Engineer: A phenylalanine in a loop, with acidic residues on either side, marks this site on a DUF1871 domain-containing protein from Listeria.

The target sequence is: MRNKVKDVIDEWDPIEVLPFAPSDEYDSEINQIVYFLNRREITDFELADKIEKVFIDAFDDSIIQFTKKEYLAISRKILSENTE

The starting 93-residue minibinder is: SLIERAKEIAEKFPKSEVKVRDNPFIKSVNILMPKEDAFILFRRLGIDAEEKLNSPRLITYLYVIVDGQLYGILIRKNPDGKRVVIRIRELPQ

The predicted pose of the binder on its target:
């Protein structure tokens, strides 16, 4: 679960910071998403909304300007083919 | 802590927006301010950030140790080219 979320979020790299930052730069956002996922089963739409809220809260909406469709794609990658 | 000092200094800038996080996931401060004010902020913190702030790169990062605590400092320029977002967070020891 956590490894899947981290792999997807780090590959996405929404503010393009990871070439310059420690590998754990997004770990706060990742952990909040994992905590949300562990509470109950959720839909891809609910997860997409959570991802959006976490990243806007972390980096501000002047920088985070993705569409709902883009967040939904990220949520579906996280929910697809659980490796655990 | 560097986060508390940065918050206190940044809040005195009329054009700054400051958000502190202190929870199990992160200890950090996020500051949105004009680039000119960021030069002053870092000088008051005793952090040499001039090379990073003057860099043509949109995103820069630096590491500092203050009182034995390691911090990561992310500096990202806003699309308008006039403001920067600064995230100072405690890094694991």
């Amino acid at each position: 679960m956590r490894n899947k979320v981290k792999d997807v979020i780090d590959e996405w790299d929404p503010i393009e910071v990871l070439p310059f930052a420690p590998s754990d730069e997004y770990d706060s956002e990742i952990n909040q998403i994992v905590y949300f996922l562990n509470r109950r089963e959720i839909t891809d739409f609910e997860l997409a909304d959570k991802i959006e809220k976490v990243f806007i809260d972390a980096f501000d909406d002047s920088i985070i300007q993705f569409t709902k469709k883009e967040y939904l794609a990220i949520s579906r990658k996280i929910l697809s083919e659980n490796t655990e | 802590s560097l986060i508390e000092r940065a918050k206190e200094i940044a809040e005195k800038f009329p054009k700054s927006e400051v958000k502190v996080r202190d929870n199990p996931f992160i200890k950090s401060v996020n500051i949105l301010m004009p680039k000119e004010d960021a030069f002053i902020l870092f000088r008051r913190l005793g952090i040499d950030a001039e090379e990073k702030l003057n860099s043509p790169r949109l995103i820069t990062y630096l590491y500092v140790i203050v009182d034995g605590q390691l911090y990561g400092i992310l500096i990202r320029k806003n699309p308008d080219g006039k403001r920067v977002v600064i995230r100072i967070r405690e890094l694991p020891q």

How do they meet?

Analyst: The binder's strands face that residue, target F20, along with nonpolar V17, P22, F59 and I63 and acidic D24, E25, E29, D57 and D60. Every structure here, and every rise or fall in binding, is a computational estimate rather than a measurement. Each trial is compared with the reference, the best design so far.

Engineer: Evaluate the effect of binder substitutions R57F and R89N on affinity.

Analyst: Predicted affinity decreases. In the reference, loop residue R57 rests against target F20, and R89 on strand 5 forms salt bridges with target D24 and E25. The variant cannot be placed reliably. Losing those charge pairs is a plausible cause, but neither substitution is isolated.

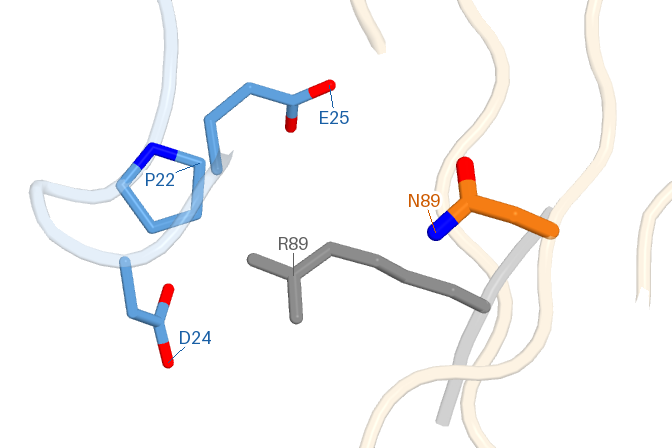
R89N, with the old side chain gray, the new one orange, and target P22, D24 and E25 blue. Only one of the repeated predictions is pictured each time, with dashes for its possible hydrogen bonds; some don't hold up in repeat predictions, and the text doesn't count them.

Engineer: Hypothetically, would Y61I with R89N make binding worse or better?

Analyst: Worse, by prediction. Y61 on strand 3 lies against target F20, A21, P22 and E25, and hydrogen-bonds to E25. The variant's pose is uncertain, but isoleucine lacks both ring and hydroxyl, and R89N again removes a charge. Either could matter.

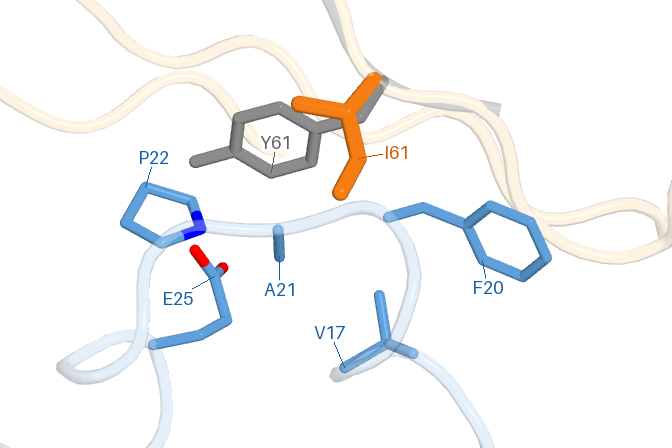
Y61I laid onto the earlier design's pose, with target F20, A21, P22 and E25.

Engineer: Is N30D worth pursuing?

Analyst: No, it is predicted to bind worse. N30 on strand 2 hydrogen-bonds to the backbone of target A58. No dependable pose emerges for aspartate, which presumably fits poorly because it cannot donate that bond and brings negative charge to an acidic surface.

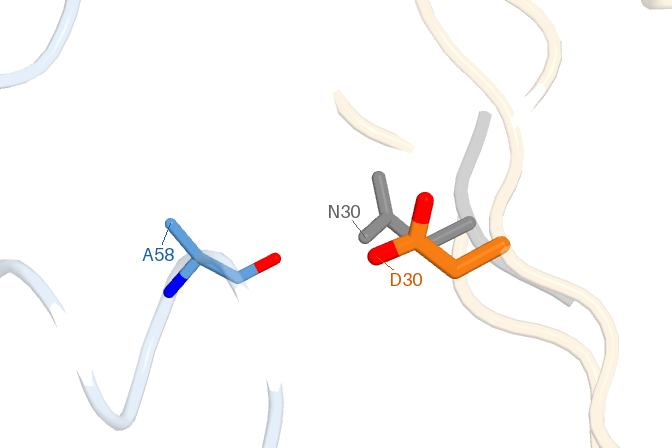
N30D beside target A58.

Engineer: Is R87V with P92D an improvement or a regression?

Analyst: A predicted regression. R87 on strand 5 pairs with target E25 and E29, hydrogen-bonds to the E25 backbone and leans on target F59. Loop residue P92 only grazes target D24. The new contacts are uncertain; lost salt bridges and an added acid could both contribute.

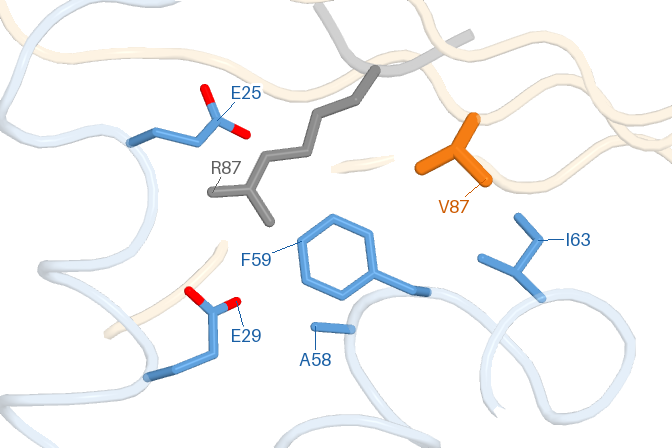
R87V with target E25, E29 and F59.

Engineer: Would I59F strengthen the binder's grip?

Analyst: No, the modelled grip weakens. I59 on strand 3 sits against target E16, V17 and F20. The variant has no trustworthy placement, so it is only an inference that the ring is too bulky beside this target loop.

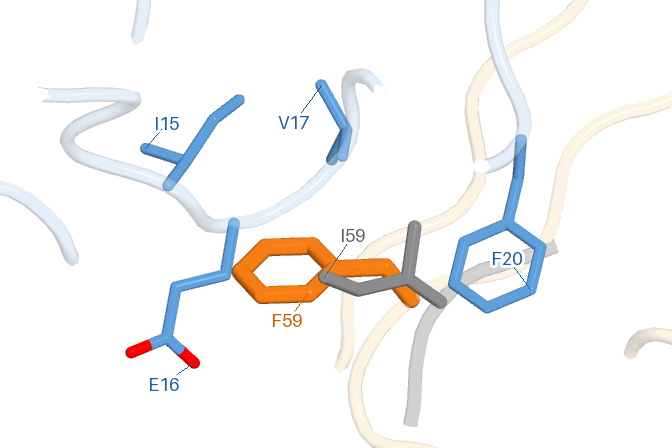
Binder I59F with target E16, V17 and F20.

Engineer: I'm thinking about I59V with N78S. Worth it?

Analyst: Probably, yes. A large gain in binding is predicted. V59 keeps target E16 and V17 but releases F20. In a binder loop, S78 gives up asparagine's hydrogen bond to target S62 and only brushes S62 and I63. Elsewhere, binder R21, L32 and L74 gain contacts with target E29, D60 and E25, respectively. Smaller side chains may let the sheet settle better, though the credit cannot be divided. Both enter the reference.

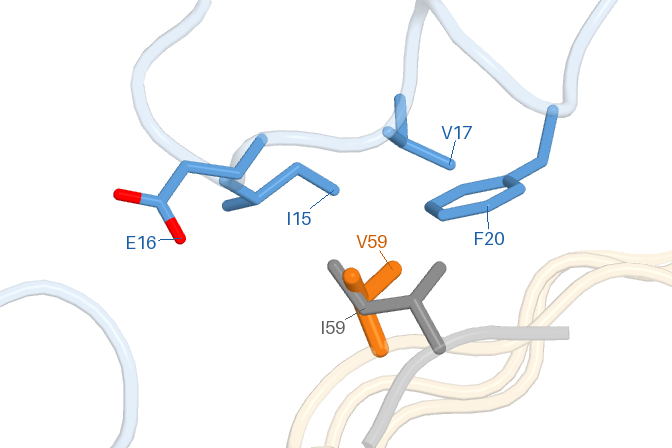
I59V with target I15, E16, V17 and F20.

Engineer: Evaluate the effect of R87Y on affinity.

Analyst: Computed affinity drops sharply. Arginine's salt bridges to target E25 and E29 are beyond a neutral tyrosine, and the variant finds no convincing pose. This single substitution suggests that a ring is no replacement for positive charge here.

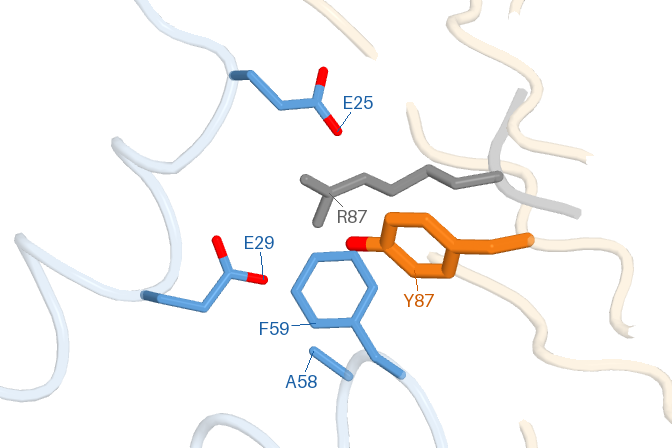
R87Y with target E25, E29 and F59.

Engineer: Would Y61K with R76L make binding worse or better?

Analyst: Far worse, as modelled. Y61 covers target F20 through P22 and bonds to E25, while R76 on strand 4 touches target I15 and I63 and hydrogen-bonds to the I15 backbone. The new arrangement is unresolved. Lysine probably cannot replace the ring's broad surface, and leucine's side chain cannot hydrogen-bond.

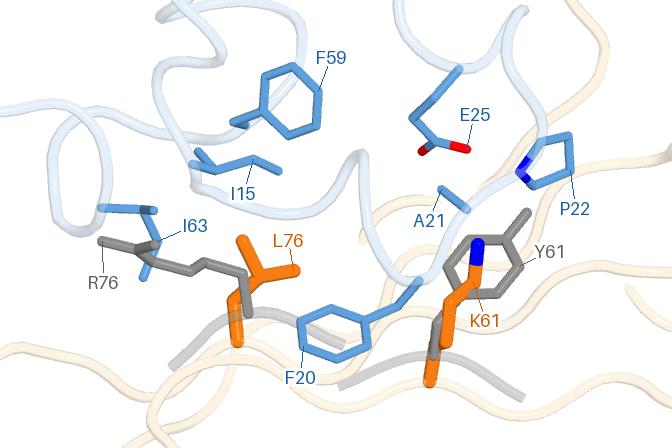
Y61K and R76L with target I15, F20, P22, E25 and I63.

Engineer: Is N30D worth pursuing on the current reference?

Analyst: No, predicted binding is much worse. The hydrogen bond to the backbone of target A58 disappears, and D30 scarcely reaches that residue. Losses on both backgrounds suggest that this position needs a neutral donor.

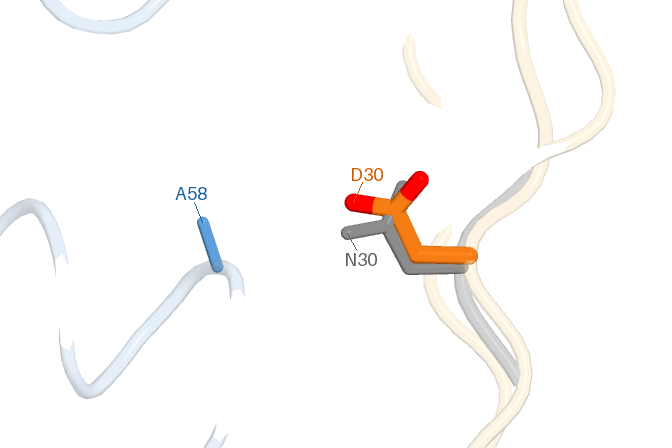
N30D with target A58.

Engineer: Is binder S28M an improvement or a regression?

Analyst: A predicted improvement. The serine on strand 2 has no stable contact, whereas methionine reaches the target's own S28, in a helix. Binder K19 and L32 gain packing against target D57 and I63, respectively, although binder R21 loses its bridge to target E29. The longer side chain may fill a gap, and it carries forward.

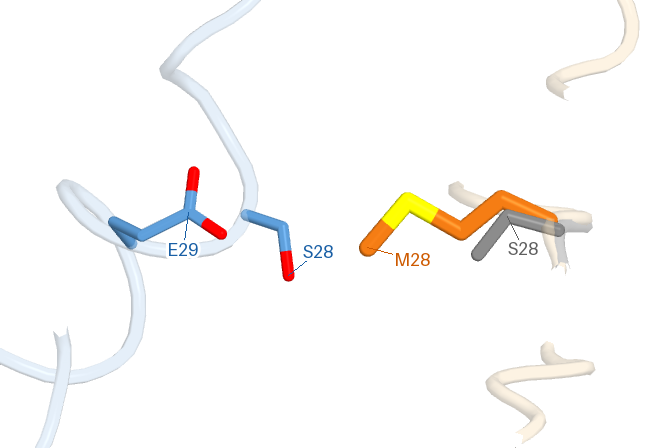
Binder S28M with target S28 and E29.

Engineer: Would R21E strengthen the grip?

Analyst: Yes, computed binding strengthens. On strand 1, arginine and glutamate both hydrogen-bond to target S28. Binder I26 gains target D27, while packing is lost between binder K19 and target D57, and binder V59 and target E16. These contacts don't explain why an acid helps on an acidic target. E21 joins the reference.

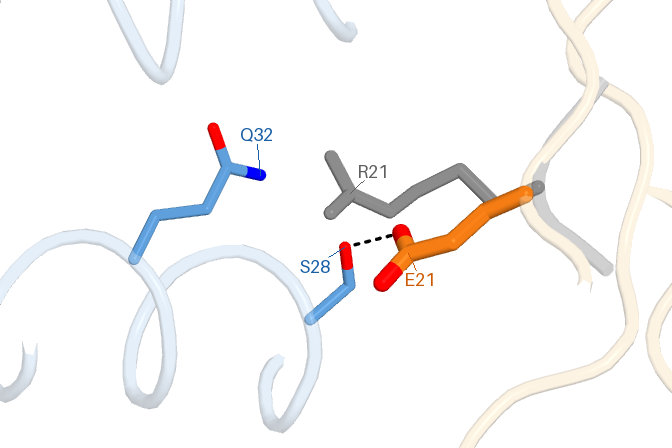
R21E with target S28 and Q32.

Engineer: I'm considering S78Q with R83F. Worth it?

Analyst: Probably not; binding is predicted to fall. Q78 gains a hydrogen bond and packing with target S62, which serine hardly meets. On strand 5, however, R83 loses its salt bridge to target D60, and phenylalanine finds no lasting partner. That loss may outweigh the new bond.

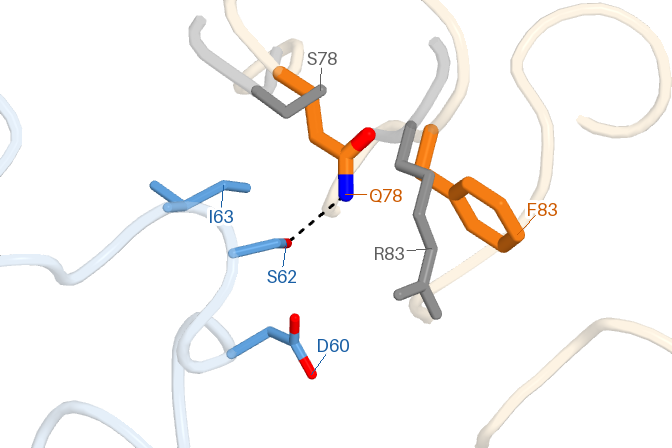
S78Q and R83F with target D60, S62 and I63.

Engineer: Evaluate the effect of L32K with R76A on affinity.

Analyst: Predicted affinity increases. On strand 2, L32 merely rests against target D60. Lysine keeps that contact and adds a salt bridge to it, plus hydrogen bonds to the backbone of target I56 and D57. A76 gives up arginine's bond to target I15 and most of its contact with I63. Binder V59 and L74 pick up target I15 and F59, respectively, while V59 leaves target F20 and binder K19 loses its bond to target D57. Lysine plausibly suits the carbonyls near a helix end, but its share is not isolated. Both substitutions are kept.

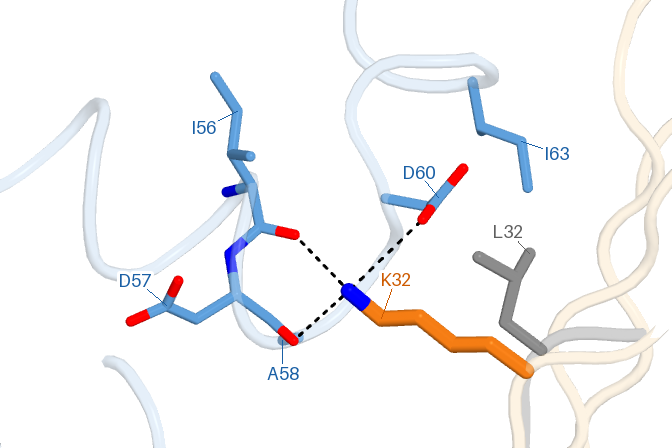
L32K with target I56, D57 and D60.

Engineer: Hypothetically, would V59W make binding worse or better?

Analyst: Much worse, by prediction. Valine nestles against target I15 and V17. Tryptophan instead hydrogen-bonds to the I15 backbone and touches E16, and binder Y61 loses target F20. Together with I59F, this suggests that large rings disturb the fit here, even when they add a bond.

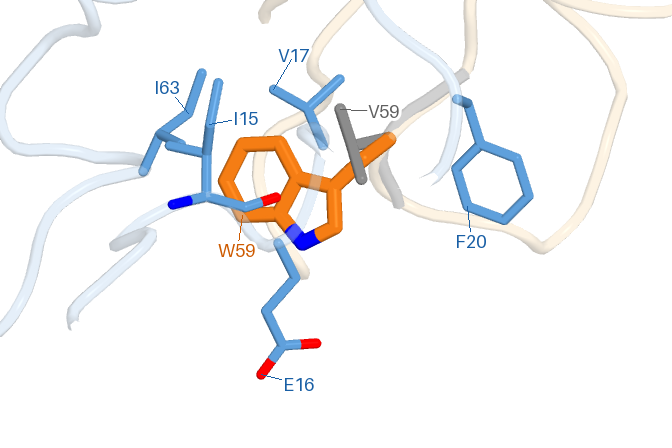
V59W with target I15, E16, V17 and F20.

Engineer: Is K77E with R89V worth pursuing?

Analyst: No, it is expected to bind worse. Position 77 on strand 4 only skims target I63 either way. V89 loses arginine's bridges to target D24 and E25, and binder Y61 loses packing against E25. The lost bridges seem the likelier cause, though the charge reversal at 77 may contribute.

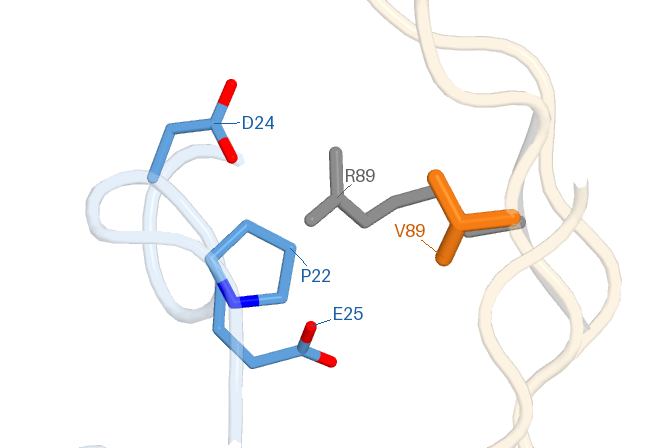
R89V with target P22, D24 and E25.

Engineer: Is K77R with R87K an improvement or a regression?

Analyst: A large predicted regression. Position 77 stays marginal. K87 keeps target E29 and F59 but loses both the salt bridge and the backbone bond to E25. Among other shifts, binder K32 loses its bridge to target D60. Arginine's forked tip may span both glutamates as lysine cannot, although R87K is not tested alone.

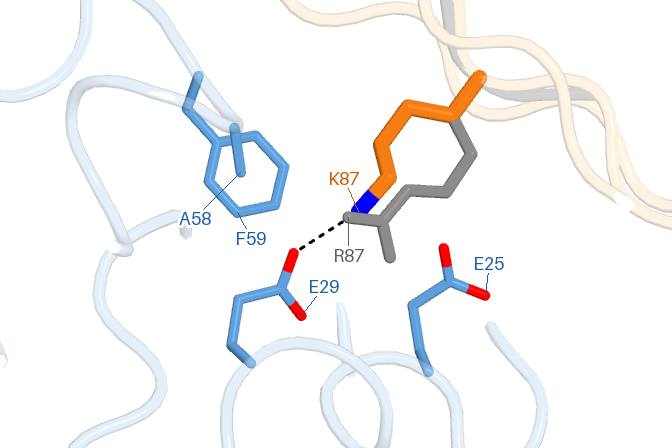
R87K with target E25, E29 and F59.

Engineer: Would L74M with S78F strengthen the grip?

Analyst: No, the modelled grip weakens greatly. L74 on strand 4 touches target I15, V17, E25 and F59, and methionine retains only F59. F78 extends serine's contact with target S62 to D60 and I63, but binder K32 loses its bonds to the target backbone. Branched leucine may fit better, the ring may displace its neighbours, or both.

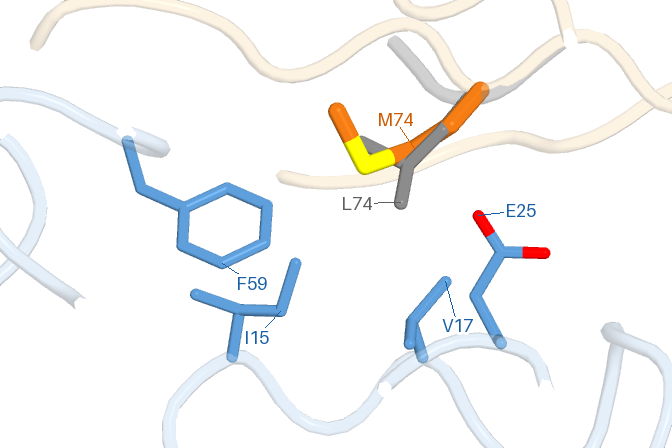
L74M with target I15, V17, E25 and F59.

Engineer: Which design is best overall?

Analyst: The one carrying R21E, S28M, L32K, I59V, R76A and N78S. It is predicted to bind far better than the start, and its interface is modelled with confidence.

Its sequence is: SLIERAKEIAEKFPKSEVKVEDNPFIKMVNIKMPKEDAFILFRRLGIDAEEKLNSPRLVTYLYVIVDGQLYGILIAKSPDGKRVVIRIRELPQ

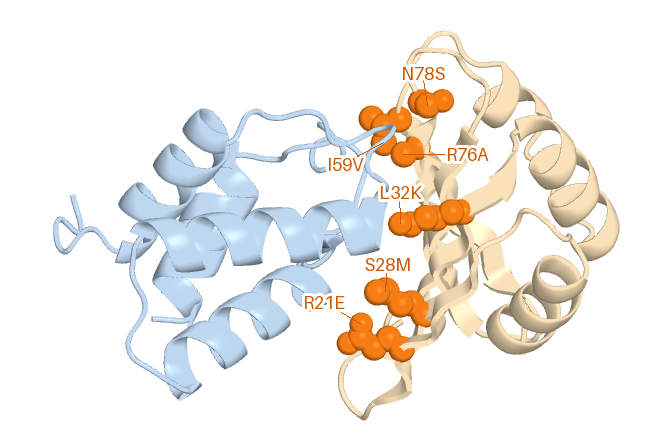
The whole final complex, with the target pale blue, the binder pale orange and side chains that differ from the start as orange spheres.

Engineer: What does this target want from a binder?

Analyst: The predictions favor well-placed positive charges: arginine at binder 87 for target E25 and E29, R89 for target D24 and E25, and K32 and R83 for target D60. Only R87 has support from a single substitution. Positive charge is not favored everywhere, since glutamate outranks arginine at binder 21.

They also favor a close nonpolar fit, with compact V59 against target I15 and V17, branched L74 reaching those and target F59, and the ring of Y61 across target F20 through P22. Binder N30 supplies a neutral donor to the target backbone. Methionine is preferred to serine at binder 28, although its contact does not persist in the final model. Small residues at binder 76 and 78 appear in favored pairs.

The predictions argue against large rings at binder 59, an acid at 30, and replacing R87, probably even with lysine. They also disfavor variants that gain a new contact while giving up established salt bridges or packing.